Student: The target is a MerR family DNA-binding transcriptional regulator from Bacteroidota. The site is a mostly helical surface that mixes charged and hydrophobic side chains.

Target sequence: MKYLINQLSKATEIPIGTIRFYEKSGLIAGEKDEKIKSNNYTYYSEEVIEKLDFIKEAKSVGFTLAEIKDCMDAWFEDRLNTEDKIKLMDDKIAQINAKIEEMQQLKEKLAYAKEVIRNGEC

Starting nanobody: EVQLVESGGGLVQPGGSLRLSCAASGFTFSEKSMSWVRQAPGKGLEWIGRIYVVGSTDYNPSLKSLVTISRDNSKNTLYLQMNSLRAEDTATYYCARYQLFLYAFDYWGQGTTVTVSS

Here is the predicted structure of the unmutated complex.
């Protein structure tokens, strides 16, 4: 089955412009239909829907497009073993834990400032 | 609003067969991977299998000979065919929308109960 970009956008709820950016960035690929020279439409396989959903999921937990590009082909081609996939998750968890610690420190700074203000800045 | 509604559960004798259905609405069903999961009384969740957008399926190896997952995209319906049912297959059966990268289920049905008893 072949799809047009608007069908991909509807299926994944990803804006068309974002899908084109992913294609330009090498995350997904489509093909021109060489039999129809009167249009410039790019056609995409149904496998591309799964790749787009993969990208959306990974971004939702803080993976960058660069990180996704580095692993996605190996993931879909079964070239990542269980330990490789676990390492991807562990590295991201560590990054998130570091951000949580940073955010906790910022919260503490605001709480301190609030108490100074409450006490009249004496 | 995403909704998943399972049906077709009930009482069945050992050795029997049963087909469960899951009606989907609120999303483009044909373009999402789907899964079946079950929970026996007092037990944890057990993954049964999944069906991808491209139509391929993966199954829990311990259940592979007993189950078949299929979909009818024209009816927005997911199916689970179960054969040679045993008392240990007594469970609540859920359909769920499956996430490929996170290995998670972002939407669940309420489940349908299957009881295998003589």
């Amino acid at each position: 089955m072949k799809y047009l970009i608007n069908q991909l956008s509807k299926a994944t709820e990803i804006p068309i412009g974002t899908i084109r950016f992913y294609e330009k960035s090498g995350l997904i690929a489509g093909e021109k239909d060489e039999k129809i020279k009167s249009n410039n439409y790019t056609y995409y396989s149904e496998e591309v829907i799964e790749k787009l959903d993969f990208i959306k999921e990974a971004k939702s937990v803080g993976f960058t497009l660069a990180e996704i590009k580095d692993c996605m082909d190996a993931w879909f081609e079964d070239r990542l073993n269980t330990e490789d996939k676990i390492k991807l998750m562990d590295d991201k968890i560590a990054q998130i834990n570091a951000k949580i610690e940073e955010m906790q420190q910022l919260k503490e700074k605001l709480a301190y400032a609030k108490e100074v203000i409450r006490n009249g800045e004496c | 609003e995403v909704q998943l509604v399972e049906s077709g559960g009930g009482l069945v004798q050992p050795g029997g067969s049963l087909r469960l259905s899951c009606a989907a609405s609120g999303f483009t069903f044909s373009e999402k991977s789907m899964s079946w999961v079950r929970q026996a009384p007092g037990k944890g969740l057990e993954w049964i299998g999944r069906i991808y957008v491209v139509g391929s399926t993966d199954y829990n190896p311990s259940l592979k000979s007993l189950v078949t997952i299929s979909r009818d995209n024209s009816k927005n319906t997911l199916y689970l065919q179960m054969n040679s049912l045993r008392a240990e297959d007594t469970a609540t059966y859920y359909c769920a929308r499956y996430q490929l990268f996170l290995y998670a289920f972002d939407y669940w049905g309420q489940g349908t109960t299957v009881t295998v008893s003589s």

Tutor: Every structure and binding effect we discuss is computed, not measured. Numbering runs sequentially along each chain, with no antibody scheme. The starting nanobody has no reliable pose, so its contacts are unknown.

Student: The first trial pairs T28P in CDR1 with V54I in CDR2. Should I worry about binding?

Tutor: No, predicted binding stays about the same. Stiffening one loop and enlarging a side chain in another leaves the pose unsettled. The start remains the running best.

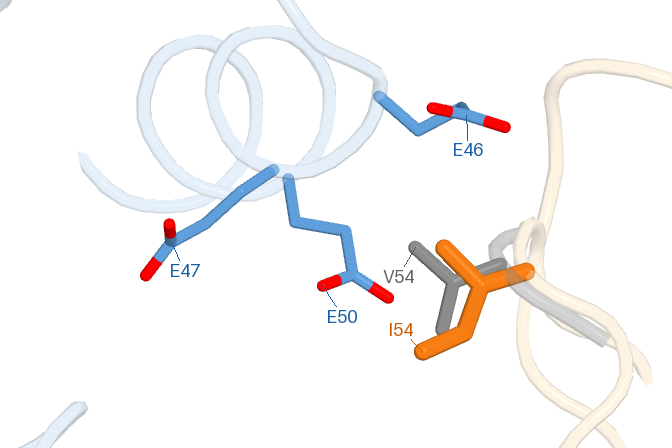
V54I with target Glu46, Glu47 and Glu50, showing the old side chain in gray, the new in orange and target residues in blue. These views use one predicted model apiece and draw its polar contacts as dashes; the description keeps to bonds found in a majority of the models.

Student: Will S33G in CDR1 with F101K in CDR3 engage the target more strongly?

Tutor: No, less strongly, by prediction. Trading an aromatic ring for a charge could hurt, as could a floppier CDR1, but there is no dependable pose to explain it.

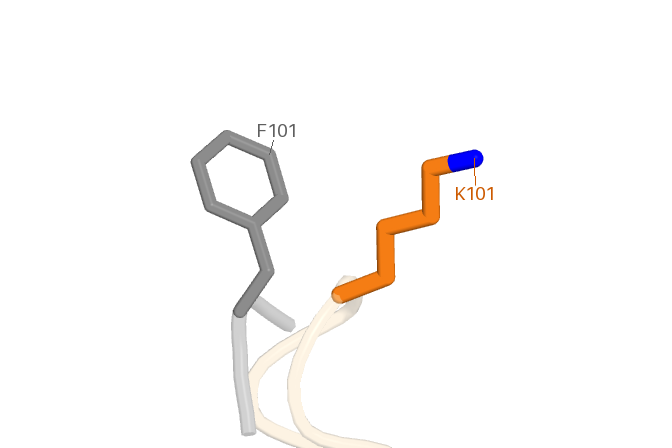
F101K, with the old binder laid onto the new pose and no target residue close enough to draw.

Student: Does V54T, in CDR2, cost us anything?

Tutor: No, modelled binding holds. Threonine resembles valine in shape and just grazes target Glu46 and Glu50. With no gain, the mutation is dropped.

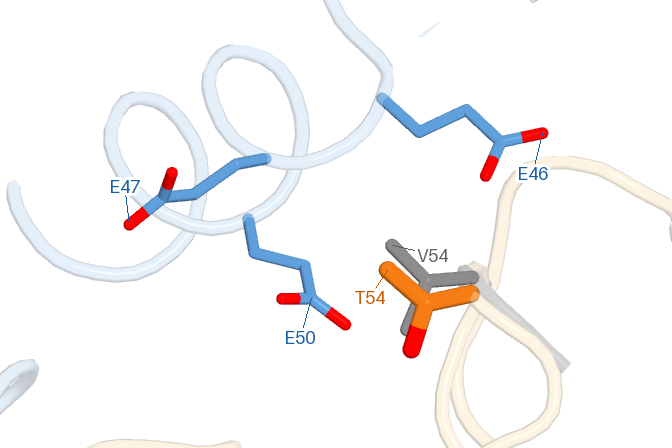
V54T with target Glu46, Glu47 and Glu50.

Student: Should I worry about Y103G, in CDR3?

Tutor: Yes, binding is predicted to worsen. The pose stays uncertain, but glycine removes the whole side chain and loosens the backbone, and either could matter.

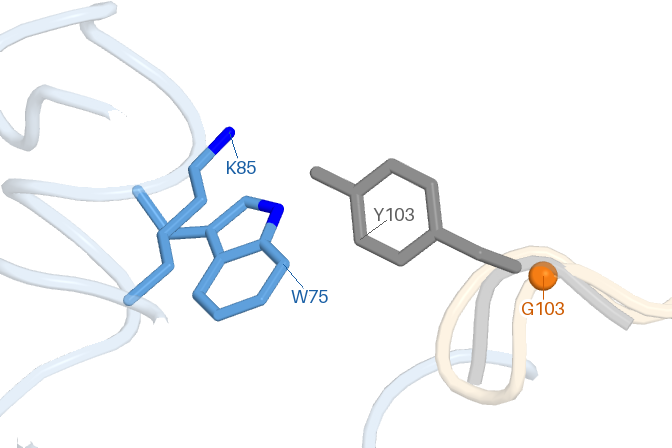
Y103G with target Trp75 and Lys85.

Student: Will Y103V give a stronger hold than the starting tyrosine?

Tutor: No, a weaker one is expected, again without a settled pose. Since valine also falls short, tyrosine's reach, ring or hydroxyl probably matters.

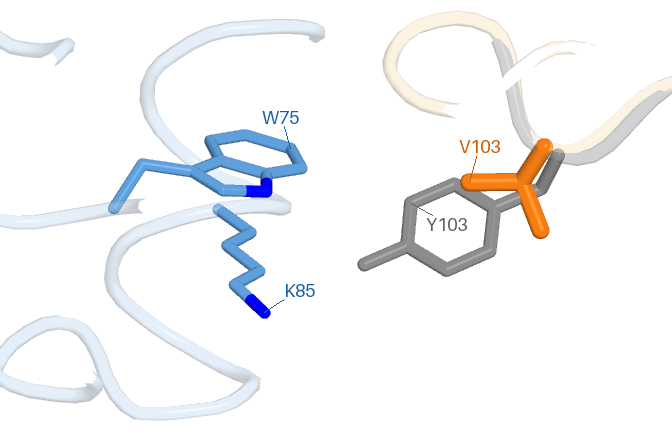
Y103V with target Trp75 and Lys85.

Student: Is there a cost to combining S33P and F101I?

Tutor: Yes, predicted binding drops, with no trustworthy contacts to say why. Proline constrains CDR1, while isoleucine stays hydrophobic but lacks the ring. Either could be responsible.

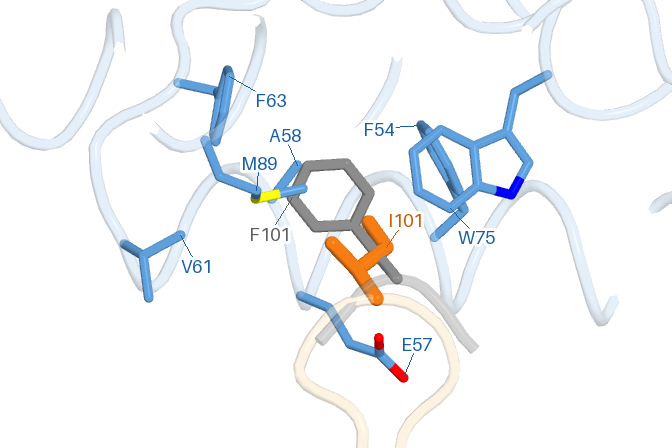
F101I with target residues including Phe54, Phe63, Trp75 and Met89.

Student: Still working from the start, might Q99L in CDR3 wreck binding?

Tutor: No, it is predicted to enhance it greatly. The binder now takes a credible pose, with Leu99 against target Glu57. Leucine may cover the hydrocarbon part of that glutamate and help seat CDR3. This becomes the running best.

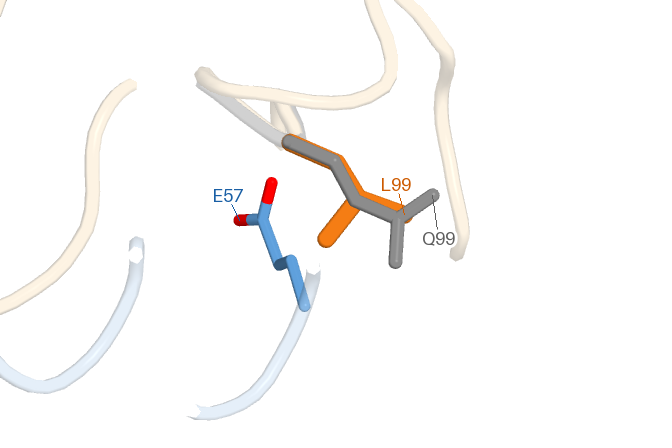
Q99L with target Glu57.

Student: Binder Ser56, in CDR2, makes no lasting target contact. Will S56T strengthen binding?

Tutor: No, it is computed to bind about as strongly. Threonine makes no lasting contact either, so its extra methyl probably has nothing to meet. Serine stays.

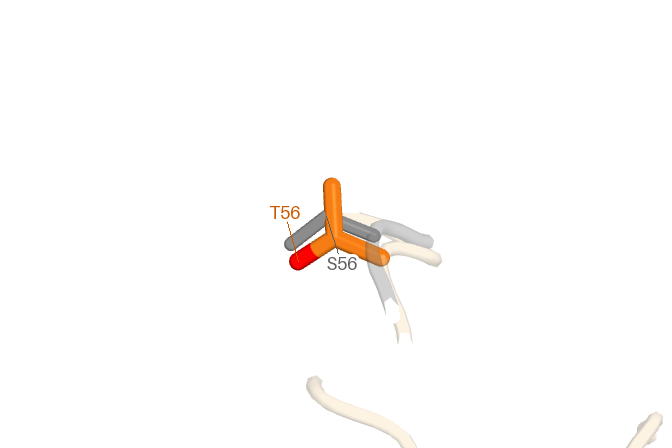
S56T, with no target residue close enough to draw.

Student: Binder Ser33 grazes target Glu50. Binder Val54 rests on Glu46, Glu47 and Glu50, and its backbone hydrogen-bonds to Glu50. Does S33I with V54T cost anything?

Tutor: Yes, modelled binding falls. Binder Ile33 and Tyr52 now press on Glu50, but Thr54 only brushes Glu46 and Glu50, and the hydrogen bond is gone. The bulkier isoleucine may displace CDR2, though this trial cannot separate the two mutations.

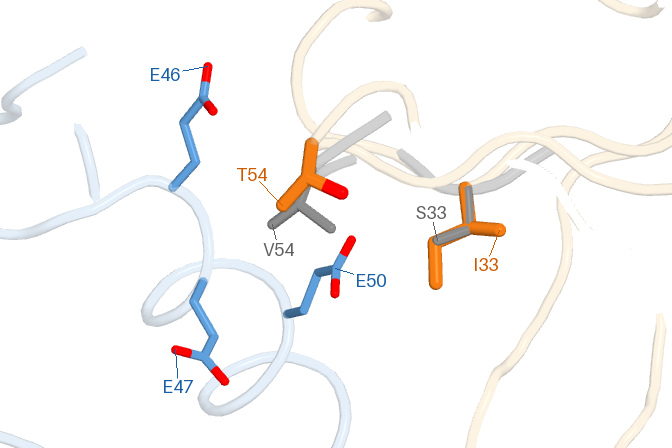
V54T and S33I with target Glu46, Glu47 and Glu50.

Student: In CDR3, Leu102 lies against target Glu57 and Val61, with a backbone hydrogen bond to Glu57. Binder Tyr103 touches target Trp75 and hydrogen-bonds to Lys85. Should L102N with Y103L worry me?

Tutor: Yes, predicted binding is far worse, and the pose becomes unreliable. Asparagine puts a polar amide where a hydrocarbon met Val61, and leucine has no hydroxyl for Lys85. Both may contribute.

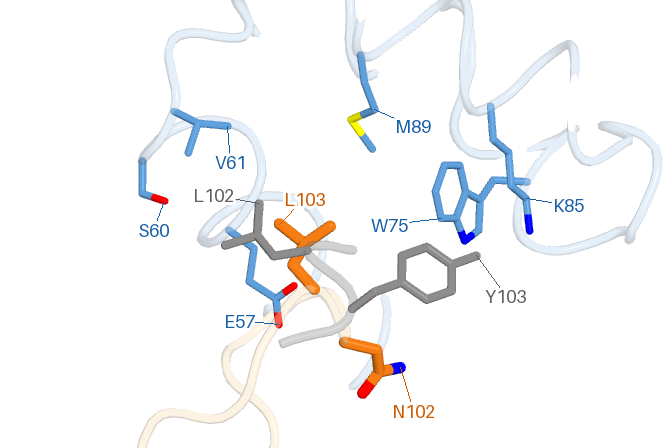
L102N and Y103L laid onto the earlier design's pose, with target residues including Glu57, Val61, Trp75 and Lys85.

Student: Will L102S alone, replacing that leucine on Glu57 and Val61, engage more strongly?

Tutor: No, far less strongly in the prediction, with no settled pose. Serine could still offer the backbone hydrogen bond, so leucine's hydrophobic bulk is probably what holds this stretch in place.

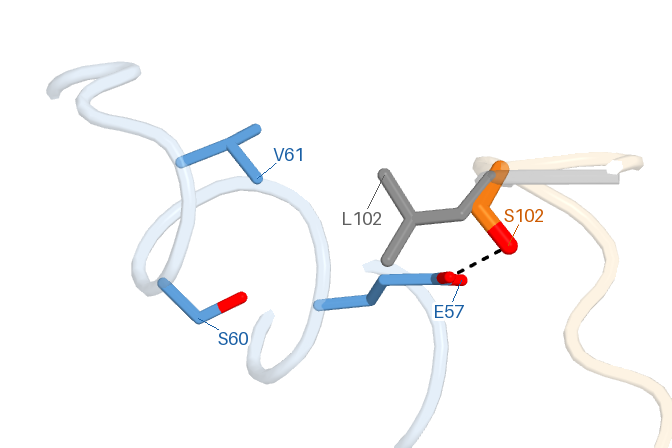
L102S with target Glu57, Ser60 and Val61.

Student: Neither Phe29 in CDR1 nor Phe105 in CDR3 touches the target consistently. Do F29V and F105Y together cost us anything?

Tutor: No, they bring a large predicted gain, and both join Q99L in the running best. Neither new residue makes a steady contact, but binder Glu31 gains a hydrogen bond to target Tyr3, and binder Val53 now meets target Ile49. The loops may be sitting differently, although we cannot tell which mutation is responsible.

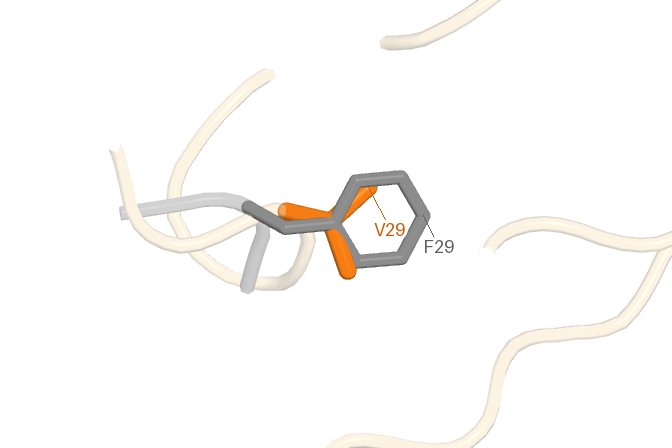
F29V, with no target residue close enough to draw.

Student: Binder Val54 now rests on target Glu46 and Glu47. Is V54I a danger on this background?

Tutor: No, it seems to leave predicted binding alone. Ile54 keeps only the Glu47 contact, and extra hydrocarbon apparently offers little at this acidic patch. Valine stays.

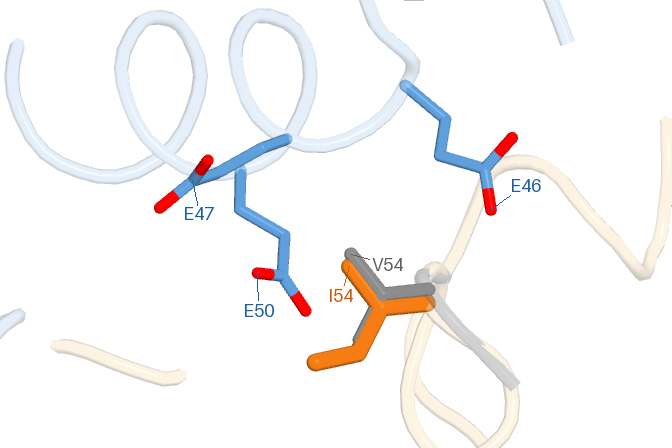
V54I with target Glu46, Glu47 and Glu50.

Student: Binder Phe101 contacts target Phe54, Glu57, Ala58, Phe63, Trp75 and Met89, and its backbone hydrogen-bonds to Glu57. Will F101L tighten the hold?

Tutor: No, the modelled hold is much weaker. Leu101 keeps the hydrogen bond and most neighbours but misses Phe63, and binder Leu100 loses contact with target Phe54. This largely hydrophobic pocket seems to need the ring's length and flat face, so hydrophobicity alone is not enough.

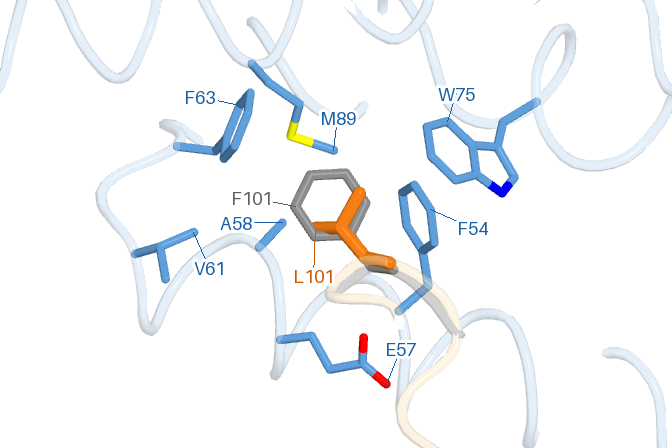
F101L with target residues including Phe54, Phe63, Trp75 and Met89.

Student: In the running best, Leu100 lies on target Glu50 and Phe54, its backbone bonded to Glu57, while Tyr103 meets Trp75 and Lys85. Is there a price for L100F with Y103T?

Tutor: Yes, a large loss of predicted binding, and the pose is no longer dependable. Phenylalanine may crowd a space that suits leucine, and threonine is probably too short to replace tyrosine. Their effects cannot be separated here.

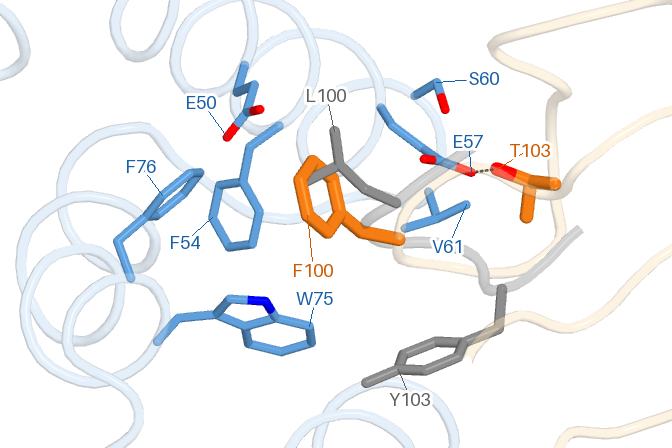
L100F and Y103T with target residues including Glu50, Phe54, Glu57 and Trp75.

Student: Binder Leu99 touches target Glu57, and Leu102 touches Glu57 and Val61. Should I fear L99F with L102V?

Tutor: Yes, binding is expected to worsen sharply, with no clear pose. Both positions stay hydrophobic, which points to shape: the ring may be too bulky, or valine too short and branched too near the backbone.

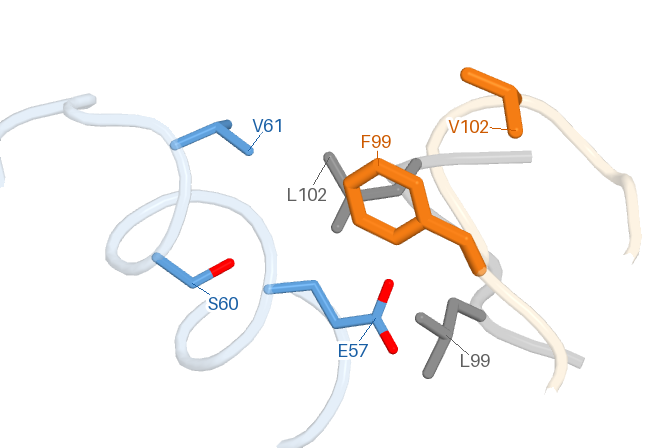
L102V and L99F with target Glu57, Ser60 and Val61.

Student: L102S with Y103N changes the binder residues facing target Glu57, Val61, Trp75 and Lys85. Will that bind more strongly?

Tutor: No, far less strongly by prediction, and the placement becomes uncertain. L102S alone already does similar damage on an earlier background, so asparagine's share is unclear. Small polar side chains probably cover Val61 and Trp75 poorly.

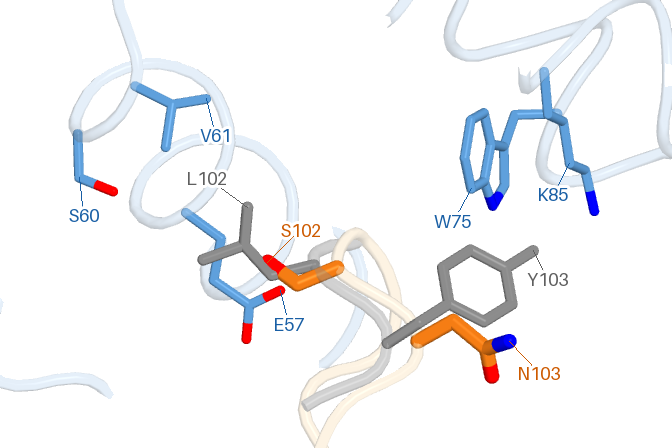
L102S and Y103N with target residues including Glu57, Val61, Trp75 and Lys85.

Student: Does F101S cost anything, given that the ring sits among target Phe54, Phe63, Trp75 and Met89?

Tutor: Yes, computed binding falls steeply, and no reliable pose remains. Serine would probably leave the pocket mostly empty, with a hydroxyl among nonpolar neighbours.

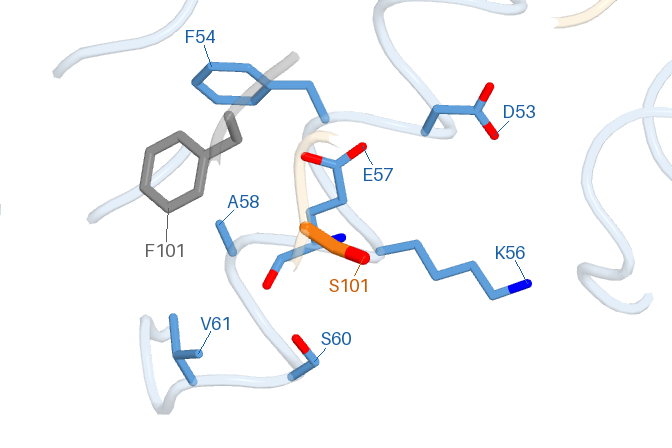
F101S laid onto the earlier design's pose, with target residues including Phe54, Glu57, Ala58 and Val61.

Student: Which design comes out best overall?

Tutor: The one carrying F29V, Q99L and F105Y. It is predicted to bind far better than the start, with a confidently modelled interface.

Its sequence is: EVQLVESGGGLVQPGGSLRLSCAASGFTVSEKSMSWVRQAPGKGLEWIGRIYVVGSTDYNPSLKSLVTISRDNSKNTLYLQMNSLRAEDTATYYCARYLLFLYAYDYWGQGTTVTVSS

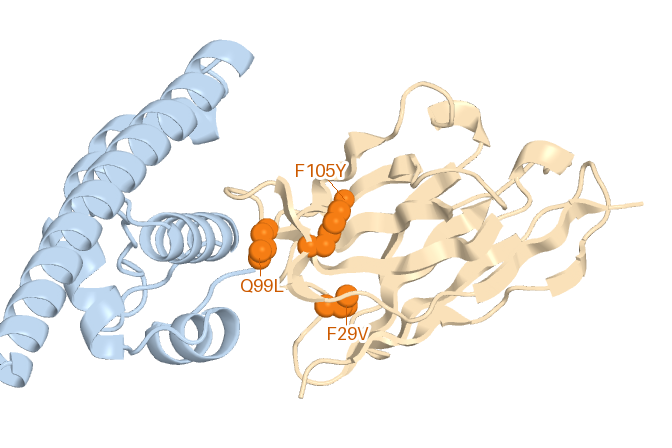
The whole final complex, with the target pale blue, the binder pale orange and the side chains that differ from the start as orange spheres.

Student: So what does this target want from a binder?

Tutor: The predictions favor a hydrophobic CDR3 stretch from Leu99 to Tyr103. The backbones of binder residues 100 to 102 hydrogen-bond to target Glu57, while Phe101 fills the pocket formed by target Phe54, Ala58, Phe63, Trp75 and Met89. Leucine suits position 99 against Glu57, position 100 against Glu50 and Phe54, and position 102 against Val61. Tyrosine at 103 supplies a ring for Trp75 and a hydrogen bond for Lys85.

The other loops add support. Binder Glu31 hydrogen-bonds to target Tyr3, and binder Lys32 forms a salt bridge with target Asp53 and a hydrogen bond to the backbone of Ala11. Binder Val53 and Val54 cover the target helix from Glu46 to Glu50. Val29 and Tyr105 are favored as a pair, apparently acting indirectly.

Conservative single mutations at binder positions 54 and 56 make little predicted difference. Avoid removing the ring at 101 or 103, or making 102 small and polar, and be wary even of hydrophobic swaps that change the shape of the CDR3 leucines.